A lone phenylalanine, on a loop far along the chain, is the only aromatic residue in this site on a phage tail assembly chaperone from Enterobacteriaceae. Most of the site comes from the target's N-terminal segment and the helix after it, which mixes aliphatic and charged side chains.

The target sequence is: MIKINAEKLNEIRAEEVRQRRDMLLAASDWVVLRAQETGEPVDKEWAEYRQNLRDISEQAGYPFKIHWPGQPSS

The starting design, a 90-residue minibinder, is: SEEEAQLFESMMILIRRKAPGMSDDEFDTMGDITEEFINTYMDKEVKTRRELRKEAAKVIANIVDDEDLKERKLDLFVDAMAELVDVEPD

The predicted pose of the binder on its target:
Amino acid sequence: MIKINAEKLNEIRAEEVRQRRDMLLAASDWVVLRAQETGEPVDKEWAEYRQNLRDISEQAGYPFKIHWPGQPSS
Amino acid sequence: SEEEAQLFESMMILIRRKAPGMSDDEFDTMGDITEEFINTYMDKEVKTRRELRKEAAKVIANIVDDEDLKERKLDLFVDAMAELVDVEPD
């Protein structure tokens, strides 16, 4: 029987989750730039979205079952 | 099984990373190869990379007709699968 390396499966999946998180954070960086240009704080809904992304590894299902936060309506 | 589903997902992640310029058609073919291998060959006695390659070649021969493309796909499959299953180097 072929034996699966469970630690490696976890490592591969965790890296994929981190890469998606980083992509989603980068795609929403405009919110920070807009706040800087207007002198206004980052919108609360966007700040919560980005915080949930930063905390993605704290989910109970990490790294195999992830509930990705929904992007706020702008 | 759940672990086999996770193996499939990790294989597709590794294949994409190892061959980032791969066409969607070739990626789909690699998925077919991986699914067939997992469904049919996980009960085989495989302890070395050479033995893994031997069993994988059977799957690829059933799915891929072009001899030149077989070797590329075989190399890629074995490189990825050898990271995810316990096999010894030759």

The binder's first helix lies against the target's helix, while two binder loops make backbone hydrogen bonds with the N-terminal segment. Every structure here is a computer model, and every effect on binding is predicted from such models, not measured. Each round mutates the current lead, the best design so far.

Round 1 changes glutamate 83 to proline in the binder's fourth helix, where the glutamate forms a salt bridge with target Lys8. The mutation is predicted to be harmless, but without a gain it is not kept. Proline only grazes target Asn5 and Lys8, and a new salt bridge between binder Glu9 and target Arg13 may offset the lost one.

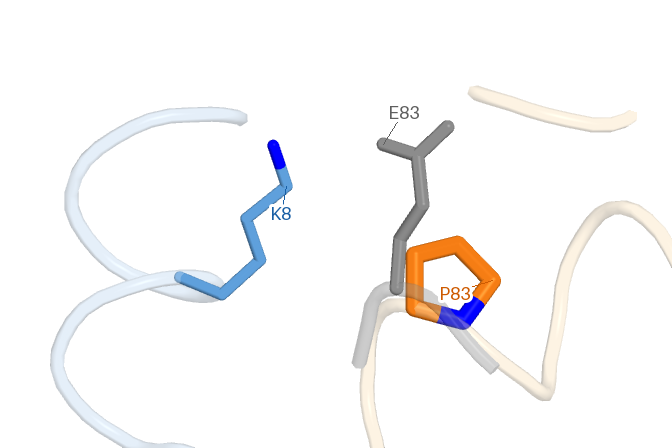
Glutamate 83 to proline beside target Lys8, with the old side chain gray, the new one orange and target residues blue. In every panel, a dashed line is a polar contact in that particular model; some don't hold up in repeat predictions, and the text doesn't count them.

Round 2 combines leucine 14 to methionine, in the first helix, with valine 85 to phenylalanine, in a loop. The leucine rests on target Ile12 and the valine on target Ile2. The result is a large predicted loss. No reliable bound arrangement emerges, so contacts cannot show which mutation is responsible.

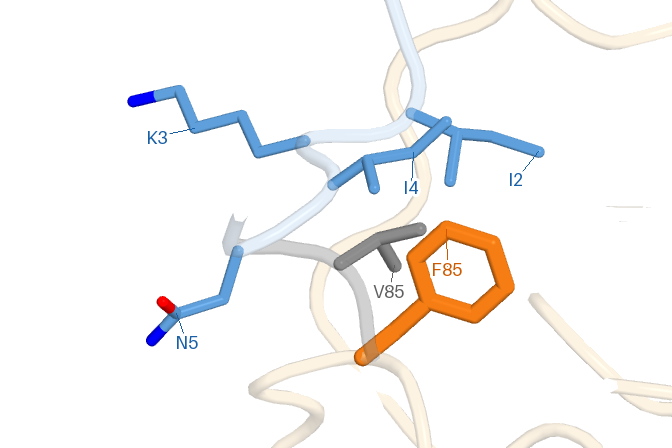
Valine 85 to phenylalanine, with target Ile2, Lys3, Ile4 and Asn5.

In round 3, isoleucine 13 to phenylalanine replaces a first-helix residue lying against target Ile12 and Glu16. The variant comes out level in the prediction and is set aside. The ring keeps both contacts and also reaches target Glu15 and Gln19, while binder Asp86 gains a hydrogen bond to target Asn5. Charge effects may cancel these additions: binder Glu9 now sits near the like-charged target Glu16, and binder Glu83 loses its salt bridge.

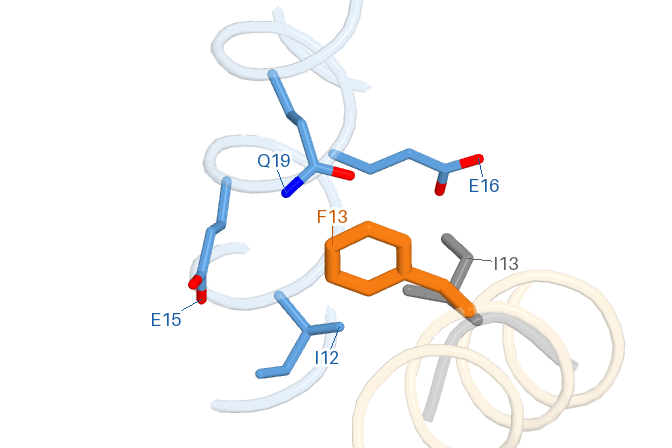
Isoleucine 13 to phenylalanine, with target Ile12, Glu15, Glu16 and Gln19.

Round 4 takes leucine 7 to tyrosine, where the first helix meets target Ile4. This is predicted to be very harmful, and the binder can no longer be placed with confidence. A plausible inference is that a large ring with a hydroxyl group fits poorly into this aliphatic contact.

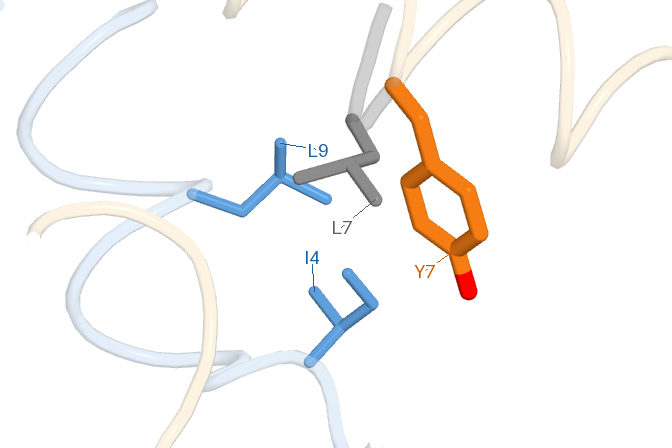
Leucine 7 to tyrosine, with target Ile4 and Leu9.

Round 5 changes aspartate 43 to glutamate at a loop position that just brushes target Met1. The prediction hardly moves, and the starting design remains the current lead. Glutamate makes the same faint contact, so its extra methylene appears to add nothing.

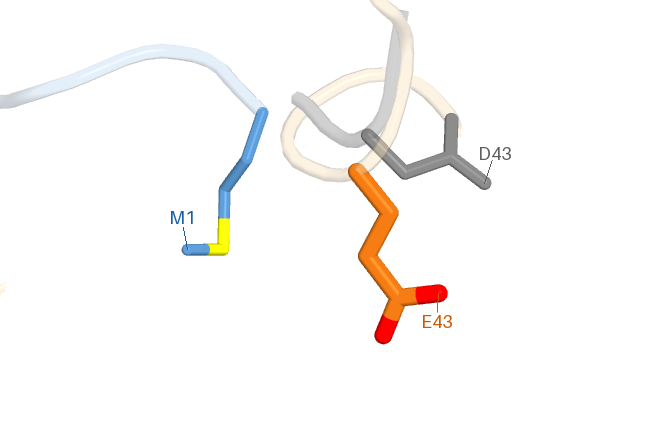
Aspartate 43 to glutamate, with target Met1.

Round 6 pairs isoleucine 13 to glutamine with aspartate 86 to glutamate. The isoleucine touches target Ile12 and Glu16; the aspartate, in a loop, leans on target Lys3 and shares a backbone hydrogen bond with it. The pair comes out behind in the prediction. Binder Glu86 preserves both interactions, whereas Gln13 keeps only target Glu16. Lost hydrophobic contact with Ile12 is the likelier cause, although neither mutation is tested alone.

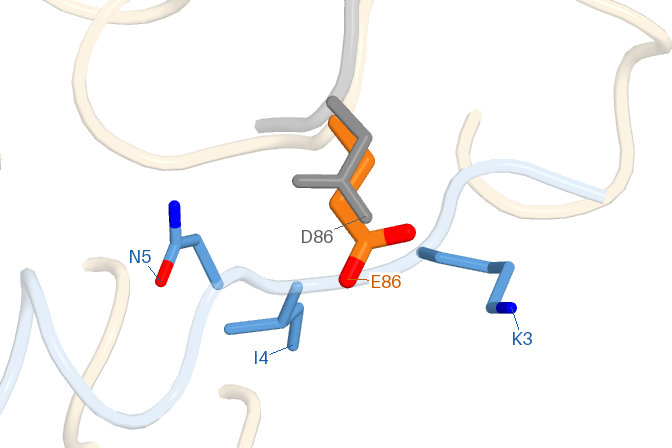
Aspartate 86 to glutamate, with target Lys3, Ile4 and Asn5.

Round 7 makes two first-helix mutations, glutamate 4 to aspartate and leucine 7 to methionine. The glutamate skims target Ile4, and the leucine sits against it. Together they bring a predicted loss. Binder Asp4 has no lasting contact, Met7 still meets target Ile4, and binder Leu84 slips off target Lys8. Flexible methionine may fill the space less well than leucine, or aspartate may weaken the helix.

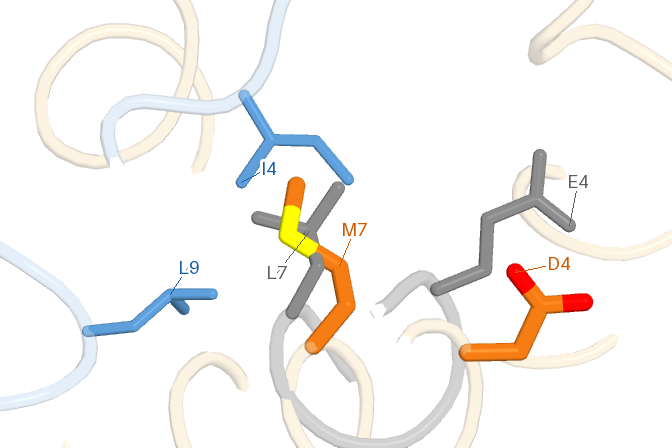
Leucine 7 to methionine and glutamate 4 to aspartate, with target Ile4 and Leu9.

Round 8 tries glutamate 4 to leucine with glutamine 6 to arginine. The glutamate lies at the fringe of target Ile4, and the glutamine rests on target Phe64. This design comes out ahead in the prediction and becomes the current lead, carrying both mutations forward. Binder Leu4 still only skims Ile4 and Arg6 stays on Phe64, so the contacts do not explain the gain. Leucine favors helices and arginine can lie flat on aromatic rings, but neither can be credited separately.

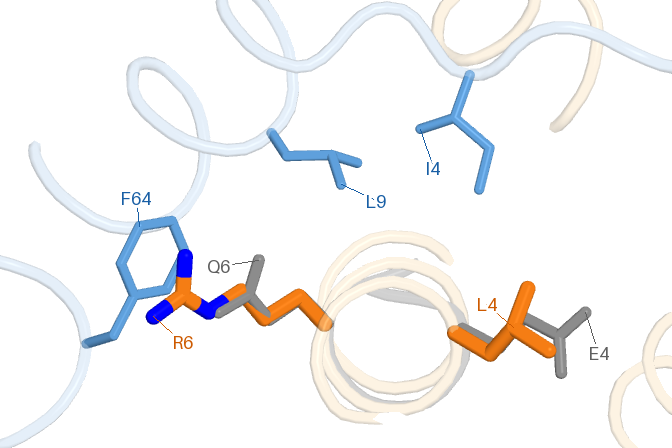
Glutamine 6 to arginine and glutamate 4 to leucine, with target Ile4, Leu9 and Phe64.

Round 9 changes valine 85 to glutamine, at the loop contact with target Ile2. The predicted loss is large, and modelling finds no dependable placement for the binder. The position probably needs a compact hydrophobic side chain, which would also fit the result with bulky phenylalanine in round 2.

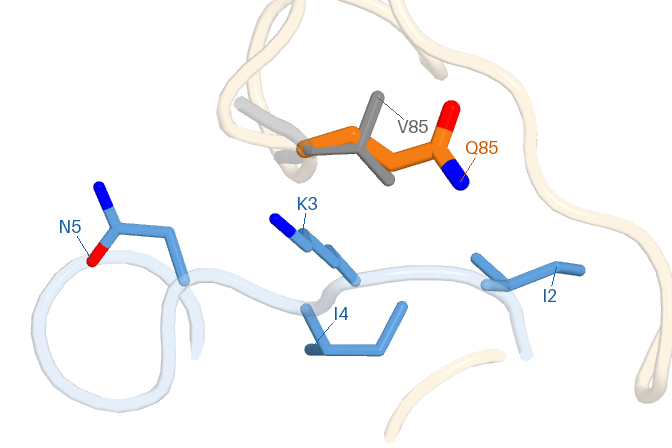
Valine 85 to glutamine, with target Ile2, Lys3, Ile4 and Asn5.

Round 10 joins arginine 6 to methionine with arginine 17 to threonine. Binder Arg6 touches target Phe64, while Arg17, further along the same helix, lies against target Glu15 and forms a salt bridge with Glu16. The variant falls far behind in the prediction. Methionine retains the Phe64 contact, but threonine makes no stable contact at all. Losing a long, positive side chain beside two glutamates is the likely reason, though position 6 may contribute.

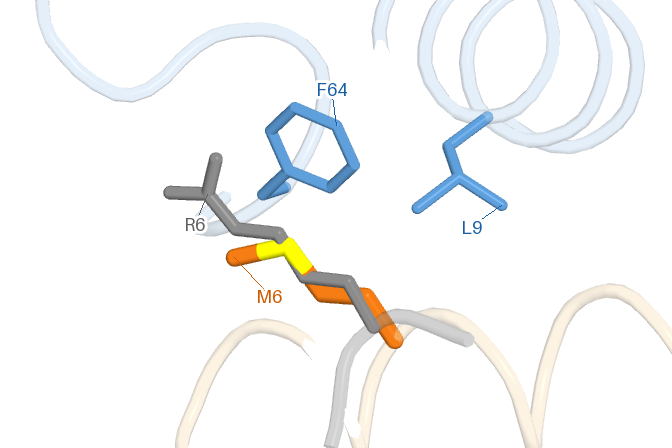
Arginine 6 to methionine, with target Leu9 and Phe64.

In round 11, aspartate 43 to asparagine removes a charge from the loop residue that brushes target Met1. It is predicted to be harmless, and the current lead stands. Asparagine touches Met1 just as lightly, suggesting, as round 5 does, that this side chain contributes little.

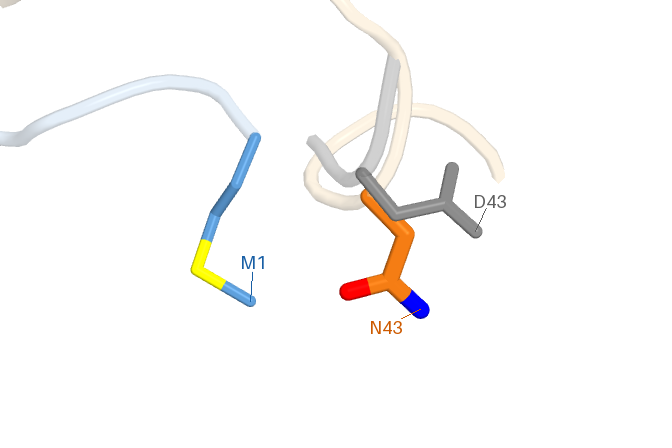
Aspartate 43 to asparagine, with target Met1.

Round 12 takes serine 10 to valine in the middle of the first helix, where serine contacts target Ile12. The mutation is predicted to be helpful and joins Leu4 and Arg6 in the current lead. Valine touches target Leu9, Ile12 and Phe64 together, and binder Ile13 gains contact with target Arg13. Replacing a small polar group with a branched hydrophobic one probably fills this nonpolar patch better. That seems to outweigh binder Glu83 and Leu84 both letting go of target Lys8.

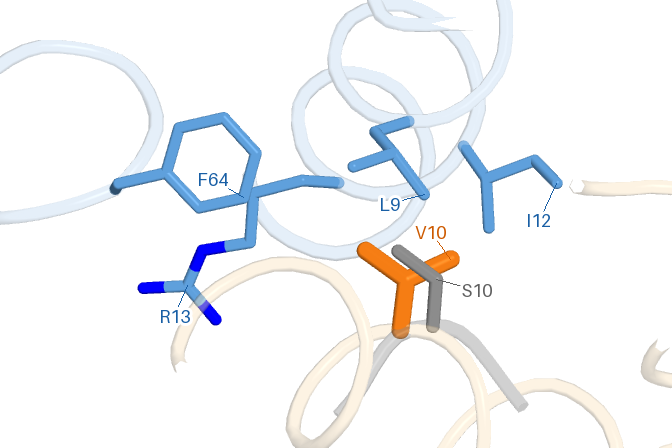
Serine 10 to valine, with target Leu9, Ile12, Arg13 and Phe64.

Round 13 changes glutamate 3 to alanine near the start of the first helix, where the glutamate lies on target Ile4. Neither gain nor loss is predicted, so glutamate stays. Alanine makes only glancing contact with target Ile4 and Leu9, which implies that the longer side chain's packing is dispensable.

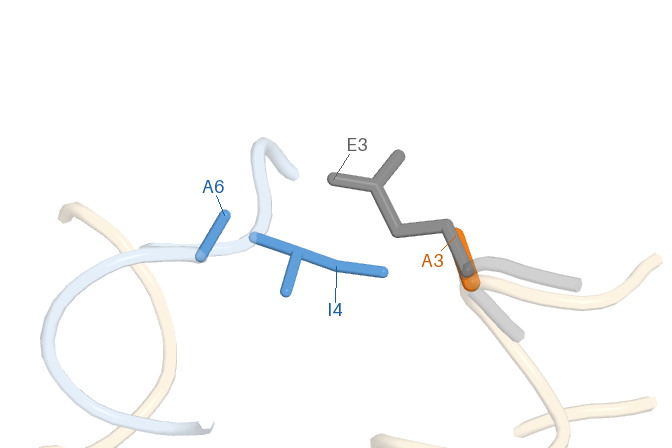
Glutamate 3 to alanine, with target Ile4 and Ala6.

Round 14 tries valine 10 to leucine, at the position touching target Leu9, Ile12 and Phe64. The design comes out far behind in the prediction. Leucine keeps Leu9 and Ile12 but trades Phe64 for target Arg13, and binder Glu9 and Ile13 both lose their packing against that arginine. Size and shape apparently matter here: valine fits, while one more carbon and a different branch point disturb the neighbors.

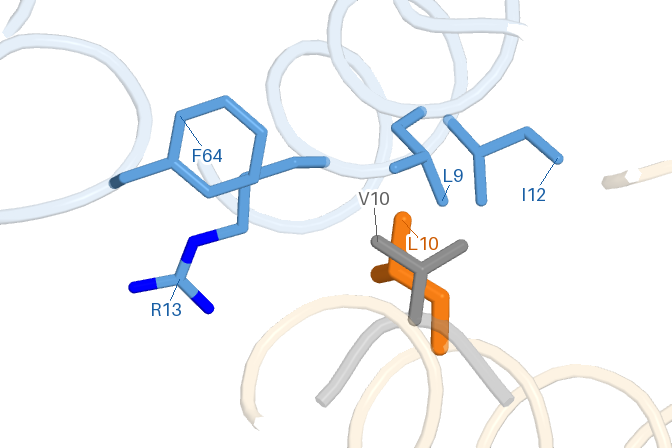
Valine 10 to leucine, with target Leu9, Ile12, Arg13 and Phe64.

Round 15 combines leucine 7 to asparagine with valine 85 to glutamine, replacing residues that rest on target Ile4 and Ile2, respectively. A large predicted loss follows. Both amides still reach those isoleucines, and Gln85 adds target Lys3. Binder Tyr41 picks up Ile2, but binder Met42 loses its packing on both isoleucines. Polar groups likely suit this greasy surface poorly; since Gln85 alone is very harmful in the round 9 prediction, the share due to Asn7 is unknown.

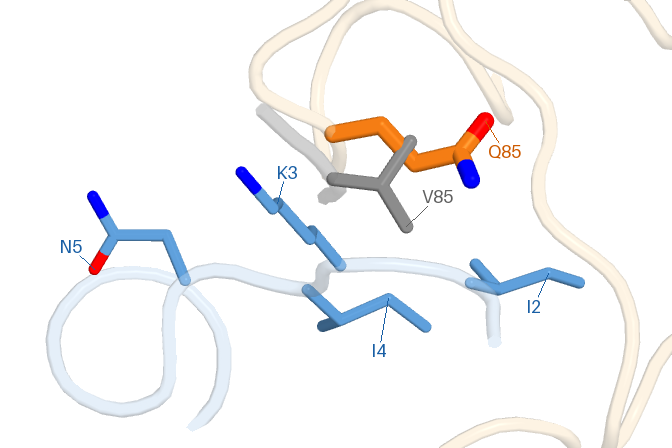
Valine 85 to glutamine, shown with target residues Ile2 through Asn5.

Round 16 makes the mutations phenylalanine 37 to leucine, in the second helix, and glutamate 45 to aspartate, in the following loop. The ring touches target Ile2, and the glutamate hydrogen-bonds to the backbone of target Met1. The combination is predicted to be harmful. Binder Leu37 no longer holds a target contact, and Asp45 scarcely reaches Met1. Both replacements seem too short, and either could account for the loss.

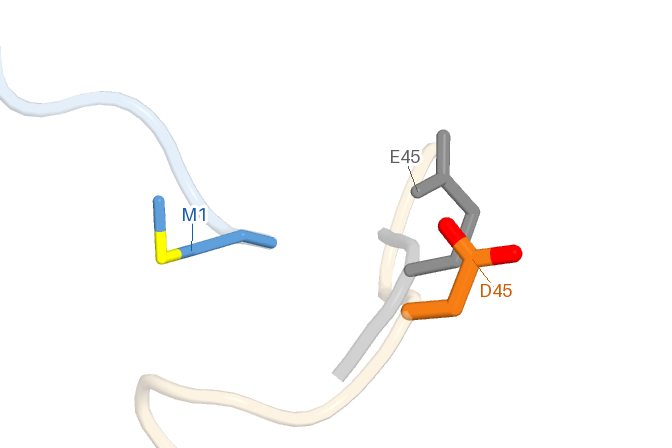
Glutamate 45 to aspartate, with target Met1.

In round 17, aspartate 86 to arginine reverses the charge of the residue that lies along target Lys3 and bonds to its backbone. The two designs are about even in the prediction, and aspartate is retained. Arginine keeps both interactions and adds contact with target Asn5. The backbone hydrogen bond probably matters more here than the side chain's charge.

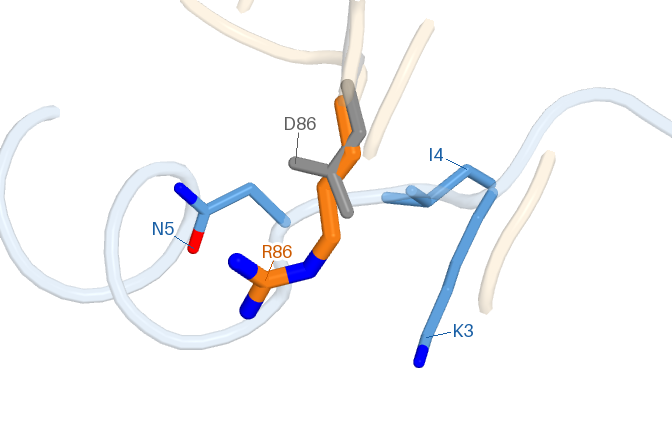
Aspartate 86 to arginine, with target Lys3, Ile4 and Asn5.

Round 18 pairs leucine 14 to asparagine with leucine 84 to valine. Binder Leu14 touches target Ile12; Leu84, in the fourth helix, touches target Leu9 and shares a backbone hydrogen bond with target Asn5. The pair is predicted to be harmless but is not adopted. All three interactions survive, and binder Arg17 gains a hydrogen bond to target Gln19. Both positions appear to tolerate these replacements, unless their effects offset each other.

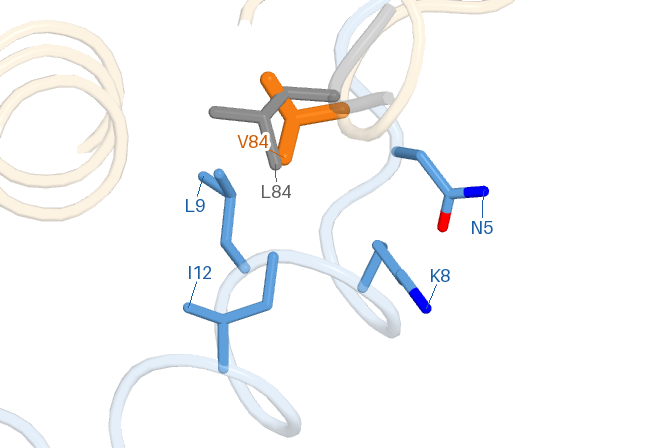
Leucine 84 to valine, with target Asn5, Lys8, Leu9 and Ile12.

Round 19 changes leucine 84 to histidine, at that same contact with target Asn5 and Leu9. The prediction puts it far behind the current lead. Histidine keeps both interactions and adds target Lys8, while binder Asp86 loses its packing on target Lys3. These small shifts hardly explain so large a loss, but a polar ring may be a poor fit where aliphatic leucine and valine both serve.

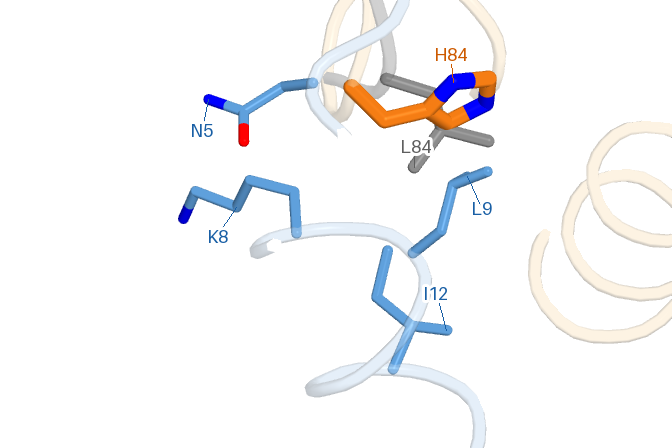
Leucine 84 to histidine, with target Asn5, Lys8, Leu9 and Ile12.

The best design overall is the lead from round 12, carrying glutamate 4 to leucine, glutamine 6 to arginine and serine 10 to valine. It comes out far ahead of the starting design in the prediction, and its interface is modelled with confidence.

Its sequence is: SEELARLFEVMMILIRRKAPGMSDDEFDTMGDITEEFINTYMDKEVKTRRELRKEAAKVIANIVDDEDLKERKLDLFVDAMAELVDVEPD

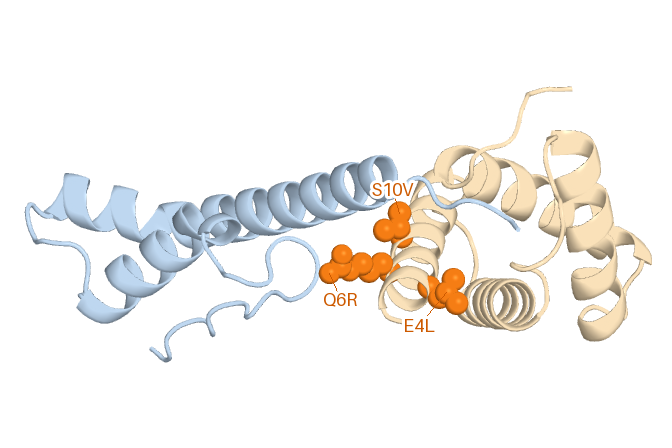
The whole final complex, with the target pale blue, the binder pale orange and side chains that differ from the start as orange spheres.

Against this target, the predictions favor hydrophobic side chains of closely matched size. Valine at binder position 10 spans target Leu9, Ile12 and Phe64, and leucine at 7 covers target Ile4. Binder Val85 meets target Ile2 along with binder Phe37, Met42 and Val46, while an aliphatic residue at 84 suits target Leu9. Around these contacts, they favor keeping binder Arg17 beside target Glu15 and Glu16, a nonpolar residue at 13 over target Ile12, and binder Leu4 and Arg6 as a pair. Backbone hydrogen bonds from binder positions 42, 44, 84 and 86 hold the target's N-terminal segment, joined by a hydrogen bond from binder Glu45.

Binder positions 3, 43, 83 and 86 appear to leave room for variation. The predictions argue against leucine at 10, tyrosine at 7, histidine at 84 and glutamine at 85. Less certainly, because the evidence comes from paired mutations, they also discourage a bulky ring at 85 and shorter side chains at 17, 37 and 45.